# Antibody Fv variants against a bacterial glycogen-binding domain protein

A tryptophan set in a glutamate-rich loop marked the site examined on the target, a bacterial AMP-activated protein kinase glycogen-binding domain-containing protein. All structures and outcomes described here were computed, and none was confirmed by experiment.

Target sequence: MLTMKKNGNRVWVTFTFSPTYSVEDVAVSGEWNEWKEEPMKQKKNGDYYITKILRAGDSFQFGYKVNQNDWLTEEACPSVPTVYASQNSLLTL

Starting Fv: VH: QVQLQQSGPRLVRPSQTLSLTCAISGDSISNRNFAWSWIRQSPSRGLEWLGRTHNRGTWKNKYAVSVESRITVNPDTSRNQFTLQLNSVTPEDTALYYCARAVFDGPPAGFLAYWGQGTLVTVSS VL: QSALTQPASVSGSPGQSITISCTGTSSDVKLINRIHWYQQHPDKAPKVLLYEVSKRPSGVSSRFSGSKSGNTASLTISGLQAEDQADYHCQSLDERLYLVFGGGTKLTVL

This is the structural model for those sequences.
């Protein structure tokens, strides 16, 4: 799930990942930081979240790394294929 | 079929610049899913990643710390090729040099499925 | 020194299974989650065998399998054959997106 708040040429993007199976950690990884894995914080309800400040007018491919192994897409975003039959999410700002 | 074809001199004198070219067929150097990399191999160091160039809307380069002061990797979109320049070489730069295409669009980011044929470069007087 | 450590050599007889290890030199298990494996015959470029620990590209024999435990990834070759005699390299992508290779392992088929 994504929420966005635009402020001038900046967009405050909050990523929320709601686990559907046993999850110990979640990181977001995308083009904005050269695919570095950024750990997300866990809420009391079990959801994971992180807020990024990104530039309006940009687009980025990204995904979630779950349990340091599974690569999952964001359901609120269009998916794009990768070279090896997986998918990335496309964030358009 | 993606193919990487290397060219360049096999003998370079100390203090000179080592220059190699990698020509790409079957893919575009501008493809944002891939980074275009140089790796070298020697008995003492094994396989050693040197650096890459990557189209992310603008061209971004990343270089290994061991060579970052001496290395340049340049794309040439008109010829669909990229180059390695390594300045101020010493005999320690003697190695078998490879170009390779790295997958760089999420997992499995960074693996090298396509390699050039290799160029043995000797740095000697 | 590489951040990834491999044994210098391993050996086995035809038909046996062998395992080659790749261990992170730090306690950062993220290196092991991105391990890729390459086979290199003499005078040839490396060829990818496995990516992301255990995923096998099309055209690679199912005799090659991968696993991880703790800070160690393992390449297992079952039904060892003479043509498996080669060098084997592990490789990862670190948090700064630098490519890191292990030192390589020479497999001898007896």
């Amino acid at each position: 799930m994504l929420t966005m708040k635009k402020n001038g040429n900046r967009v405050w993007v909050t990523f929320t990942f709601s686990p559907t199976y046993s999850v110990e950690d979640v990181a977001v990884s995308g083009e904005w930081n050269e695919w570095k894995e950024e750990p997300m914080k866990q809420k009391k309800n079990g959801d994971y979240y992180i807020t990024k400040i990104l530039r309006a007018g940009d687009s980025f491919q990204f995904g979630y790394k779950v349990n340091q192994n599974d690569w999952l897409t964001e359901e609120a975003c269009p998916s794009v294929p990768t070279v090896y039959a997986s998918q990335n999410s496309l964030l358009t700002l | 079929q993606v193919q990487l074809q290397q060219s360049g001199p096999r003998l370079v004198r100390p203090s000179q610049t080592l220059s190699l070219t990698c020509a790409i067929s079957g893919d575009s150097i501008s493809n944002r899913n891939f980074a275009w990399s140089w790796i070298r191999q020697s008995p003492s160091r094994g396989l050693e990643w040197l650096g890459r160039t990557h189209n992310r809307g603008t061209w971004k380069n990343k270089y290994a710390v061991s060579v970052e002061s001496r290395i340049t990797v340049n794309p040439d979109t008109s010829r669909n090729q990229f180059t390695l320049q390594l300045n101020s070489v010493t005999p320690e730069d003697t190695a078998l040099y490879y170009c390779a295409r790295a997958v760089f669009d999420g997992p499995p980011a960074g693996f090298l499925a396509y390699w050039g044929q290799g160029t043995l470069v000797t740095v000697s007087s | 020194q590489s951040a990834l450590t491999q044994p210098a050599s391993v050996s086995g007889s035809p038909g046996q299974s062998i395992t080659i290890s790749c261990t992170g030199t730090s306690s950062d298990v993220k290196l092991i989650n991105r391990i890729h494996w390459y086979q290199q015959h003499p005078d040839k470029a490396p060829k990818v065998l496995l990516y992301e620990v255990s995923k096998r590209p099309s055209g690679v024999s199912s005799r090659f399998s991968g696993s991880k435990s703790g800070n160690t990834a393992s390449l297992t070759i079952s039904g060892l054959q003479a043509e498996d005699q080669a060098d084997y390299h592990c490789q990862s992508l670190d948090e700064r997106l630098y490519l890191v290779f292990g030192g390589g392992t020479k497999l001898t088929v007896l």

Numbering is sequential along each chain and follows no antibody scheme. Binder residues are prefixed VH or VL, and unprefixed residues belong to the target. Each variant was made from the running best and compared with it.

## CDR-H3 and the neighbouring VL loops

VH p.Pro107Phe + VL p.Asn33Lys + VL p.Leu97Lys in the binder weakened predicted binding to the target. In the starting design, VH Pro107 in CDR-H3 rested on Trp71, VL Asn33 in CDR-L1 hydrogen-bonded to the Gln68 backbone, and VL Leu97 in CDR-L3 lay against Glu34. The variant could not be placed reliably on the target, so its contacts were unknown, and the loss could not be assigned to any one substitution.

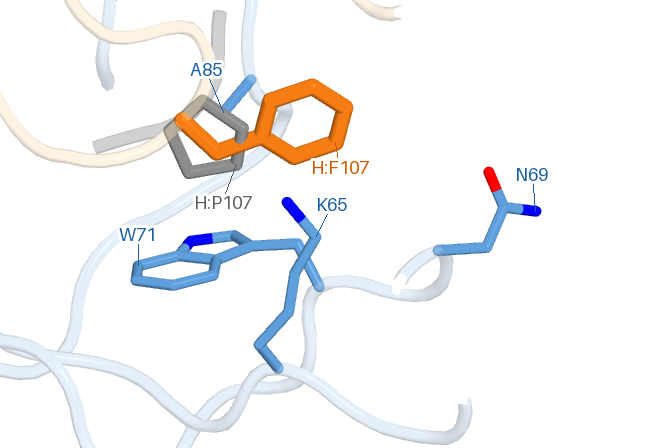
VH p.Pro107Phe near Trp71 and Asn69, with the old side chain gray, the new one orange and target residues blue. Dashes in these pictures mark polar contacts in a single prediction; the text counts only contacts that most of the models share.

Predicted binding strength for the VH p.Asp105Phe variant was lower than for the running best. VH Asp105 in CDR-H3 had packed against Thr82 and hydrogen-bonded to the backbone of Val83, both in a target strand. No dependable binding mode emerged with phenylalanine, whose ring may have been too bulky for a position so close to the target backbone.

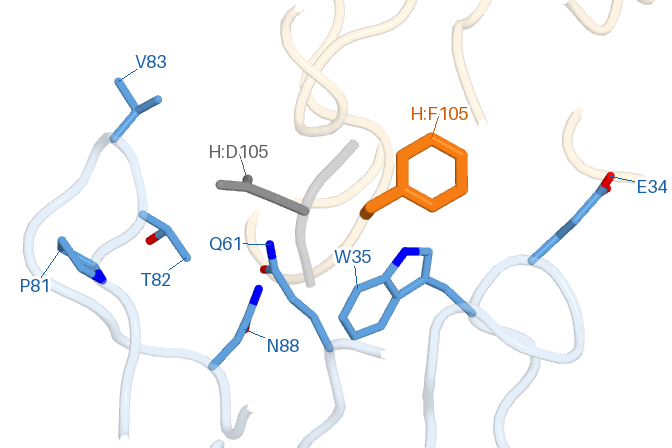
VH p.Asp105Phe beside Thr82, Val83 and Asn88.

With VH p.Val103Ile + VH p.Phe104Val, modelled binding suffered. Within CDR-H3, VH Val103 had contacted Tyr84, and the backbone of VH Phe104 had hydrogen-bonded to Trp35. The new complex was too uncertain to interpret. Because valine can make the same backbone bond, altered packing or loop shape was a plausible cause.

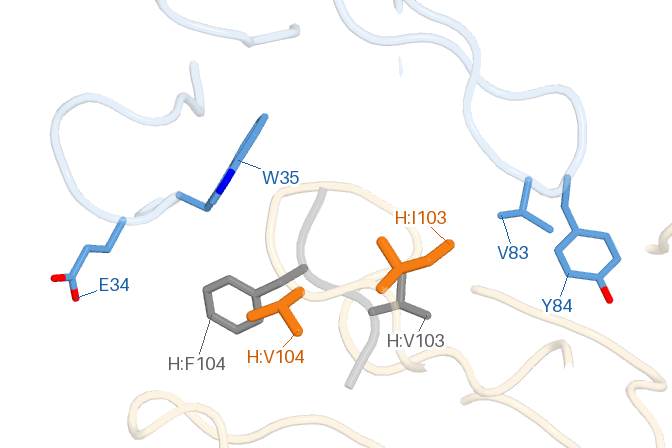
VH p.Val103Ile + VH p.Phe104Val with Glu34, Trp35, Val83 and Tyr84.

The VH p.Gly106Glu variant was predicted to bind the target worse. VH Gly106, in the middle of CDR-H3, had only grazed Trp35, Trp71 and Asn88, and the variant had no well-defined position on the target. Glycine takes little room and permits unusual backbone angles, and either property could have mattered here.

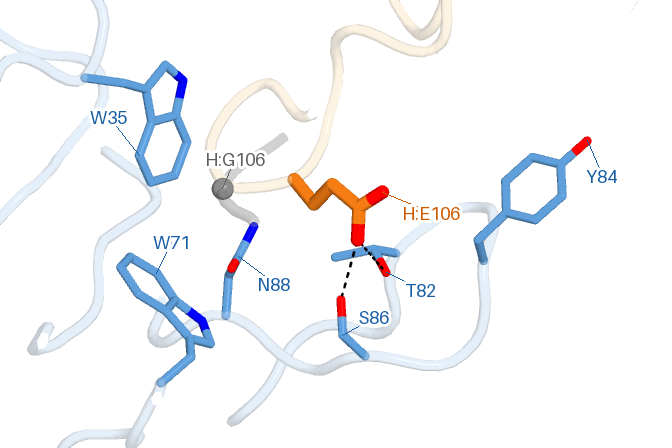
VH p.Gly106Glu among Trp35, Trp71 and Asn88.

When VH p.Pro107Val + VH p.Phe111Ile was introduced into the running best, computed binding was essentially unchanged, and the pair was not retained. Both CDR-H3 positions kept their partners, with VH Val107 on Trp71 and VH Ile111 on Tyr84. Glu34 exchanged its salt bridge with VH Lys62 for one with VH Arg52 and also engaged VH His54. Meanwhile, VH Val103 left Tyr84, and VL Asn33 lost its bond to Gln68. Branched hydrophobic residues thus seemed tolerable, although gains and losses may have cancelled.

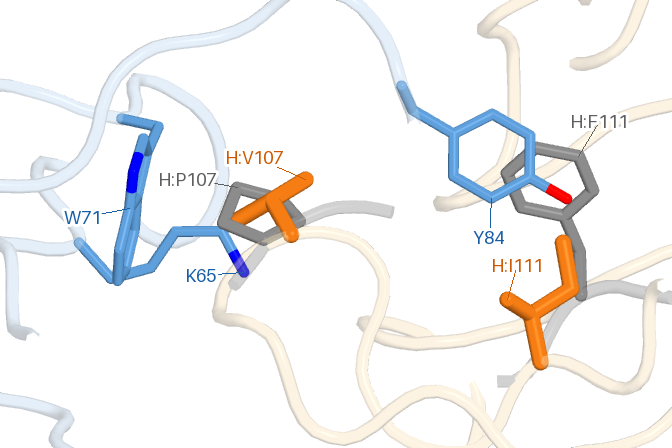
VH p.Pro107Val + VH p.Phe111Ile with Trp71 and Tyr84.

VH p.Asp105Ser + VL p.Asn33Val + VL p.Leu97Asp gave a worse predicted binder. The original residues had met Thr82 and Val83, Gln68, and Glu34, respectively, but their replacements could not be located with confidence. VL Val33 lacked a hydrogen-bonding side chain, and VL Asp97 may have been repelled by Glu34, though neither effect was tested alone.

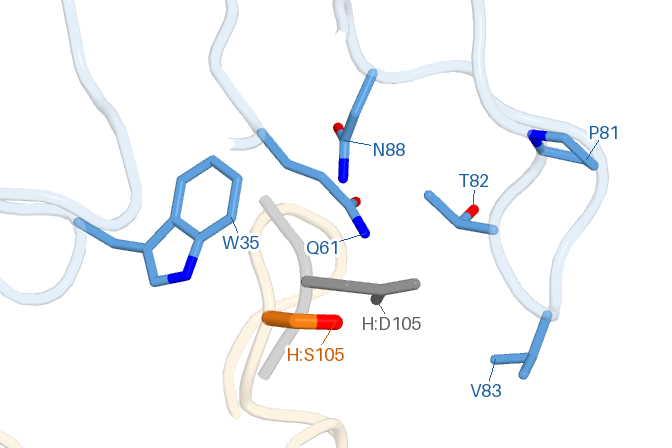
VH p.Asp105Ser near Thr82, Val83 and Asn88.

VH p.Gly106Tyr in the binder weakened modelled binding. The light contacts of glycine with Trp35, Trp71 and Asn88 gave way to an unresolved interface. An aromatic and an acidic residue had now both fared worse here, suggesting a limit set by space or backbone geometry more than by charge.

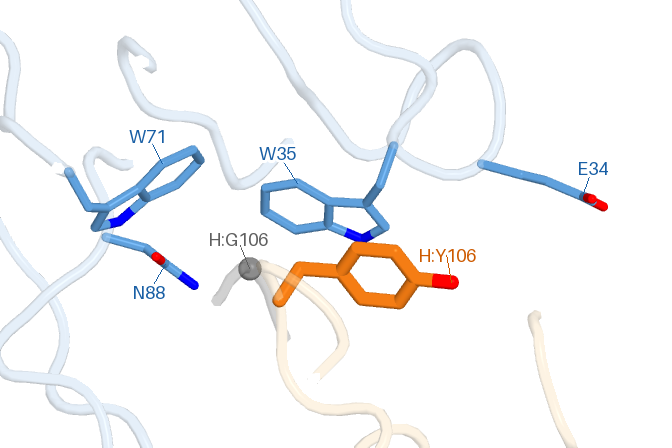
VH p.Gly106Tyr with Trp35, Trp71 and Asn88.

Computed binding strength for the VH p.Phe111Pro variant fell below that of the running best. VH Phe111 had packed against Tyr84, and no trustworthy arrangement was obtained with proline. As isoleucine had been tolerated in a paired substitution, the cause may have been proline's short reach or constrained backbone more than the loss of aromaticity.

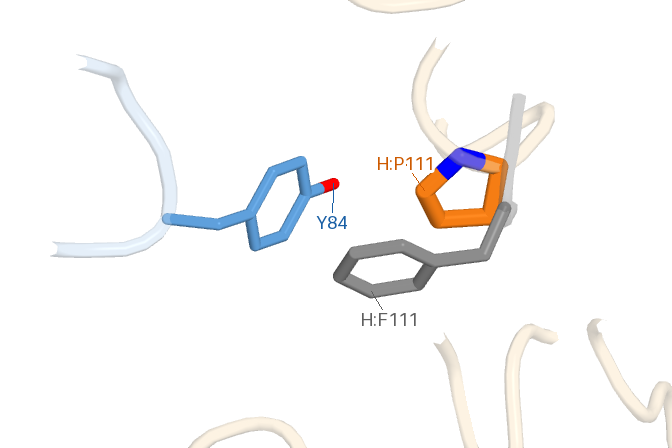
VH p.Phe111Pro beside Tyr84.

With VH p.Ala109Leu, predicted binding improved greatly, and this variant became the running best. VH Ala109 in CDR-H3 had made no persistent target contact, whereas leucine reached Trp35. VH Pro108 also settled against Tyr84, while VH Asp105 lost its packing with Thr82. The longer aliphatic side chain probably helped by covering indole surface beyond the reach of a methyl group.

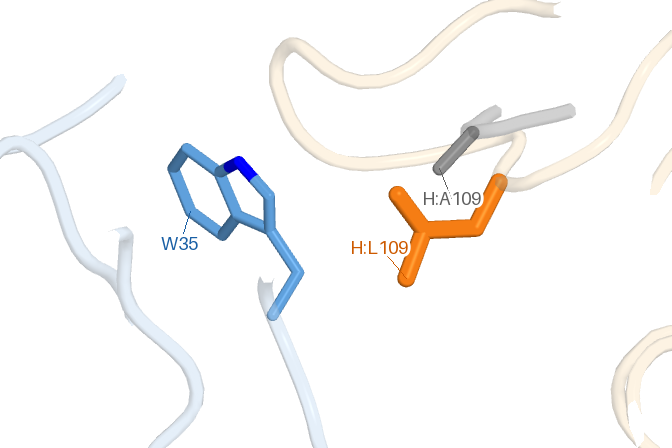
VH p.Ala109Leu beside Trp35.

## CDR-H3 and the VL edge near Gln68

The VH p.Phe111Thr + VL p.Val29Trp + VL p.Asn33His variant was expected to bind the target worse. In CDR-L1, VL Trp29 lay against Pro39 and Gln68, where valine had only brushed Gln68. VL His33 stayed against Gln68 but moved its hydrogen bond from that residue to Glu37, and VL Arg34 gained contacts with Trp35 and Glu37. However, VH Thr111 no longer held Tyr84, and VH Arg56 lost its bond to the Glu31 backbone. The VH losses may have outweighed the VL gains.

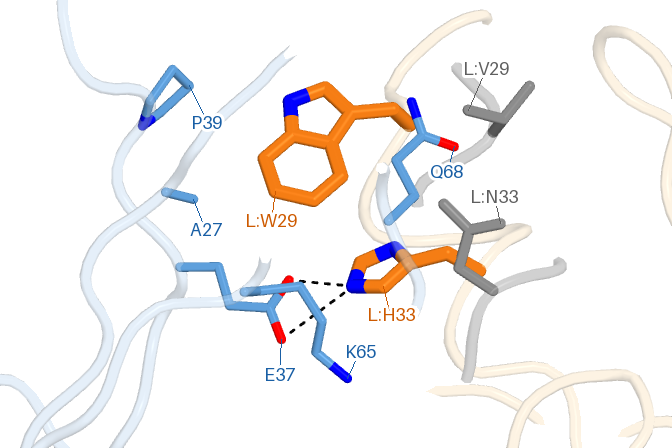
VL p.Val29Trp + VL p.Asn33His near Glu37, Pro39 and Gln68.

When VH p.Pro107Met + VL p.Arg96Tyr was introduced, modelled binding was severely weakened. VH Pro107 had rested on Trp71, while VL Arg96 in CDR-L3 had no lasting partner. The variant yielded no credible complex. A need for compactness at VH position 107 would fit the results with phenylalanine, valine and methionine, but each had come with other substitutions.

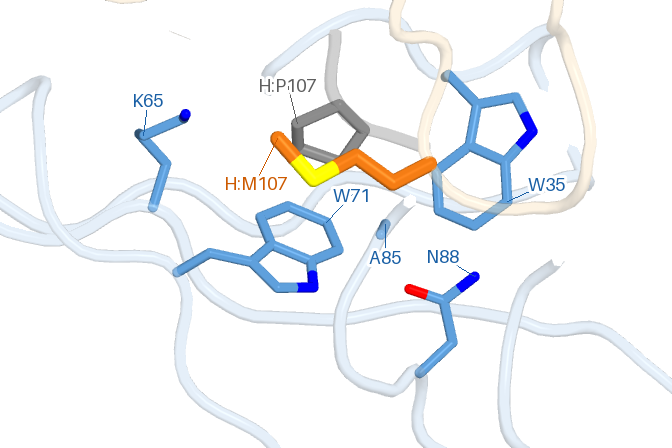
VH p.Pro107Met with Trp35, Lys65 and Trp71.

VH p.Asp105Gly gave no appreciable change in predicted binding and was not retained at this step. The side-chain hydrogen bond to Val83 disappeared, while the bond from the binder's backbone to Asn88 persisted. The carboxylate therefore appeared dispensable in this background, consistent with bulk having caused the earlier loss with phenylalanine.

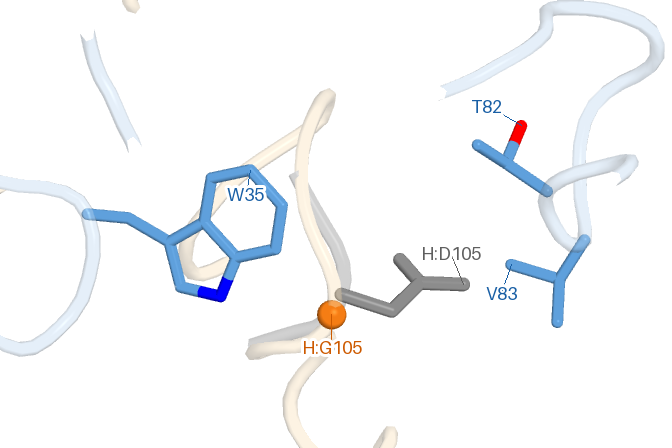
VH p.Asp105Gly near Trp35, Thr82 and Val83.

## The VH loops and the rim of the site

VH p.Asn33Tyr in the binder weakened computed binding. VH Asn33 in CDR-H1 had made only glancing contact with Val83. Tyrosine hydrogen-bonded to Gln61, and the adjacent VH Arg32 gained a salt bridge with Glu31. These apparently favourable contacts did not explain the result.

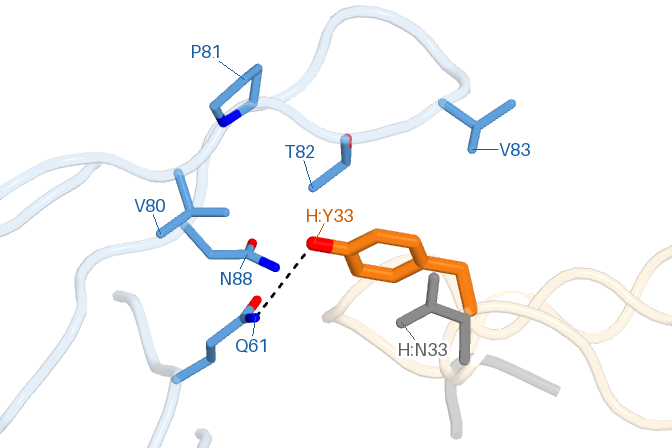
VH p.Asn33Tyr with Gln61, Thr82 and Val83.

Predicted binding strength for the VH p.Asn55Tyr + VH p.Asp105Gly + VH p.Ala113Asp variant was higher than for the running best, and all three substitutions were carried forward. VH position 55 in CDR-H2 had no stable target contact before or after, and VH Gly105 again kept only the backbone bond to Asn88. Near the end of CDR-H3, where alanine had scarcely reached Tyr84, VH Asp113 packed against it and formed a hydrogen bond. A carboxylate is a good acceptor for a phenolic hydroxyl, making this a plausible, though not isolated, source of the gain.

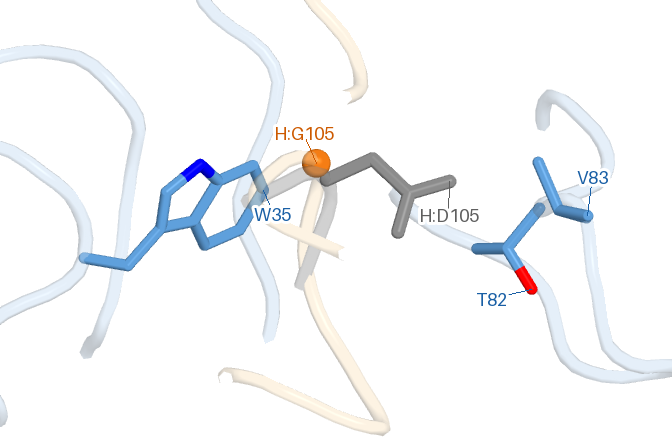
VH p.Asp105Gly with Trp35, Thr82 and Val83.

With VH p.Pro108Val, modelled binding suffered greatly. VH Pro108 in CDR-H3 had lain against Tyr84, whereas valine found no steady partner. VH His54 also lost its hydrogen bond to Glu34, and a new backbone bond from VH Gly106 to Asn88 did not compensate. Proline probably supplied both a ring suited to aromatic packing and a restraint on loop shape.

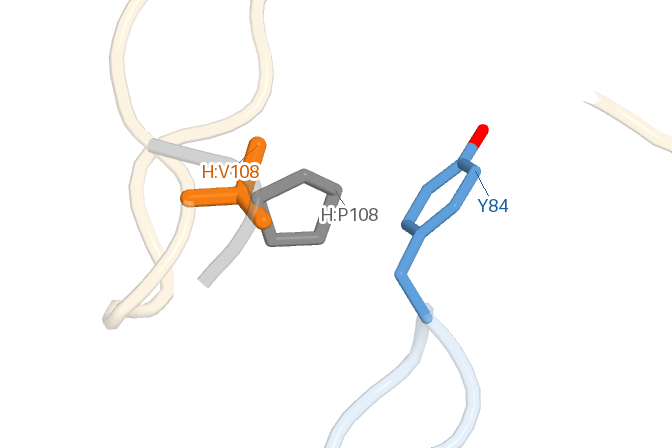
VH p.Pro108Val beside Tyr84.

The VH p.Arg56Met + VH p.Gly106Tyr variant was predicted to bind the target far worse. VH Arg56 in CDR-H2 had hydrogen-bonded to the Glu31 backbone and packed against Glu31 and Phe60, while VH Gly106 had skimmed Trp35 and Asn88. The new interface could not be defined. Methionine removed a positive hydrogen-bond donor beside an acidic loop, but the tyrosine had already been unfavourable alone, so the cost of losing arginine remained uncertain.

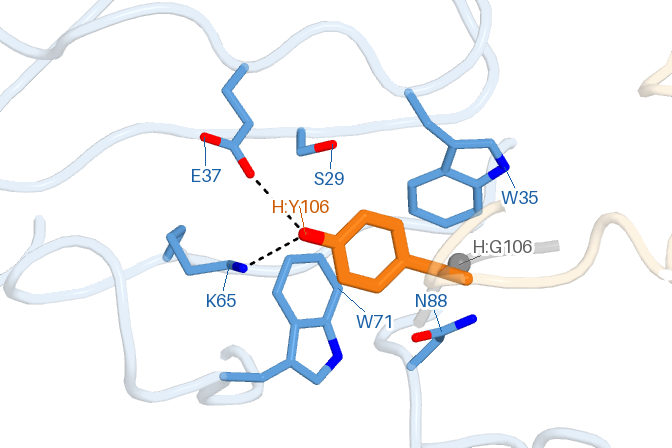
VH p.Gly106Tyr among Trp35, Glu37, Trp71 and Asn88.

When VH p.Asn33Tyr + VL p.Arg96Asp was introduced into the running best, predicted binding was greatly improved, and both substitutions were kept. Neither original residue had engaged the target consistently. VH Tyr33 again hydrogen-bonded to Gln61 but now also packed against Gln61, Thr82 and Val83. VL Asp96 formed a salt bridge with Lys36, which arginine may have repelled. Further packing appeared between VH Arg32 and Gln61, VH His54 and Glu34, and VH Val103 and Val83. Since the tyrosine alone had been unfavourable earlier, the gain could have reflected the charge reversal, the changed background or cooperation between the substitutions.

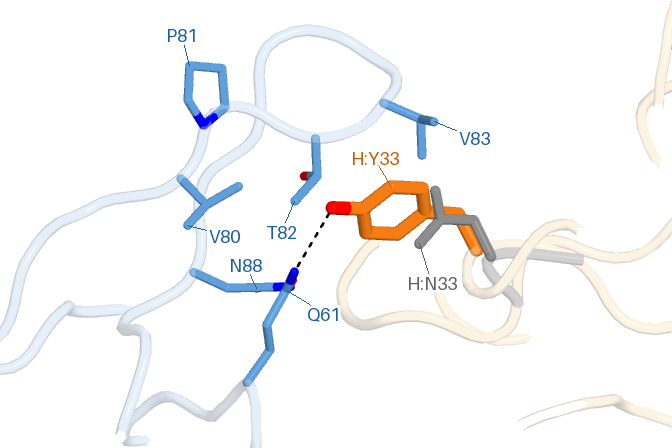
VH p.Asn33Tyr near Gln61, Pro81, Thr82 and Val83.

## The complete interface

The best design overall carried VH p.Asn33Tyr + VH p.Asn55Tyr + VH p.Asp105Gly + VH p.Ala109Leu + VH p.Ala113Asp + VL p.Arg96Asp. Its interface was modelled with confidence, and it was predicted to bind far better than the starting Fv.

Final Fv: VH: QVQLQQSGPRLVRPSQTLSLTCAISGDSISNRYFAWSWIRQSPSRGLEWLGRTHYRGTWKNKYAVSVESRITVNPDTSRNQFTLQLNSVTPEDTALYYCARAVFGGPPLGFLDYWGQGTLVTVSS VL: QSALTQPASVSGSPGQSITISCTGTSSDVKLINRIHWYQQHPDKAPKVLLYEVSKRPSGVSSRFSGSKSGNTASLTISGLQAEDQADYHCQSLDEDLYLVFGGGTKLTVL

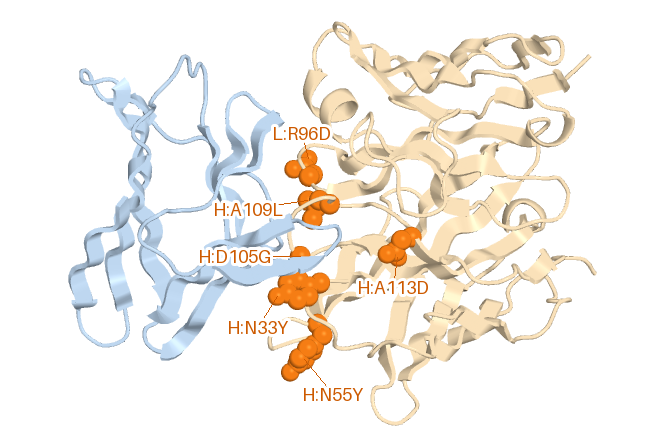
The whole final complex, with the target pale blue, the binder pale orange and side chains that differ from the start as orange spheres.

The predictions favoured a CDR-H3 that covered the target's aromatic residues: leucine at VH 109 against Trp35, a compact residue at VH 107 against Trp71, and proline at VH 108 against Tyr84. Hydrophobic side chains at VH 103 and 111 and a hydrogen-bond acceptor at VH 113 also surrounded Tyr84. Around this core, the preferred design matched charges, with VH Arg32 and VH Arg56 at Glu31, VL Arg34 at Glu37, and VL Asp96 at Lys36. VH Tyr33 at Gln61 was favoured only in combination.

The predictions disfavoured large side chains at VH 105 and 106, proline at VH 111 and valine in place of VH Pro108. Added contacts at the rim did not offset changes that removed VH 108 or VH 111 from Tyr84.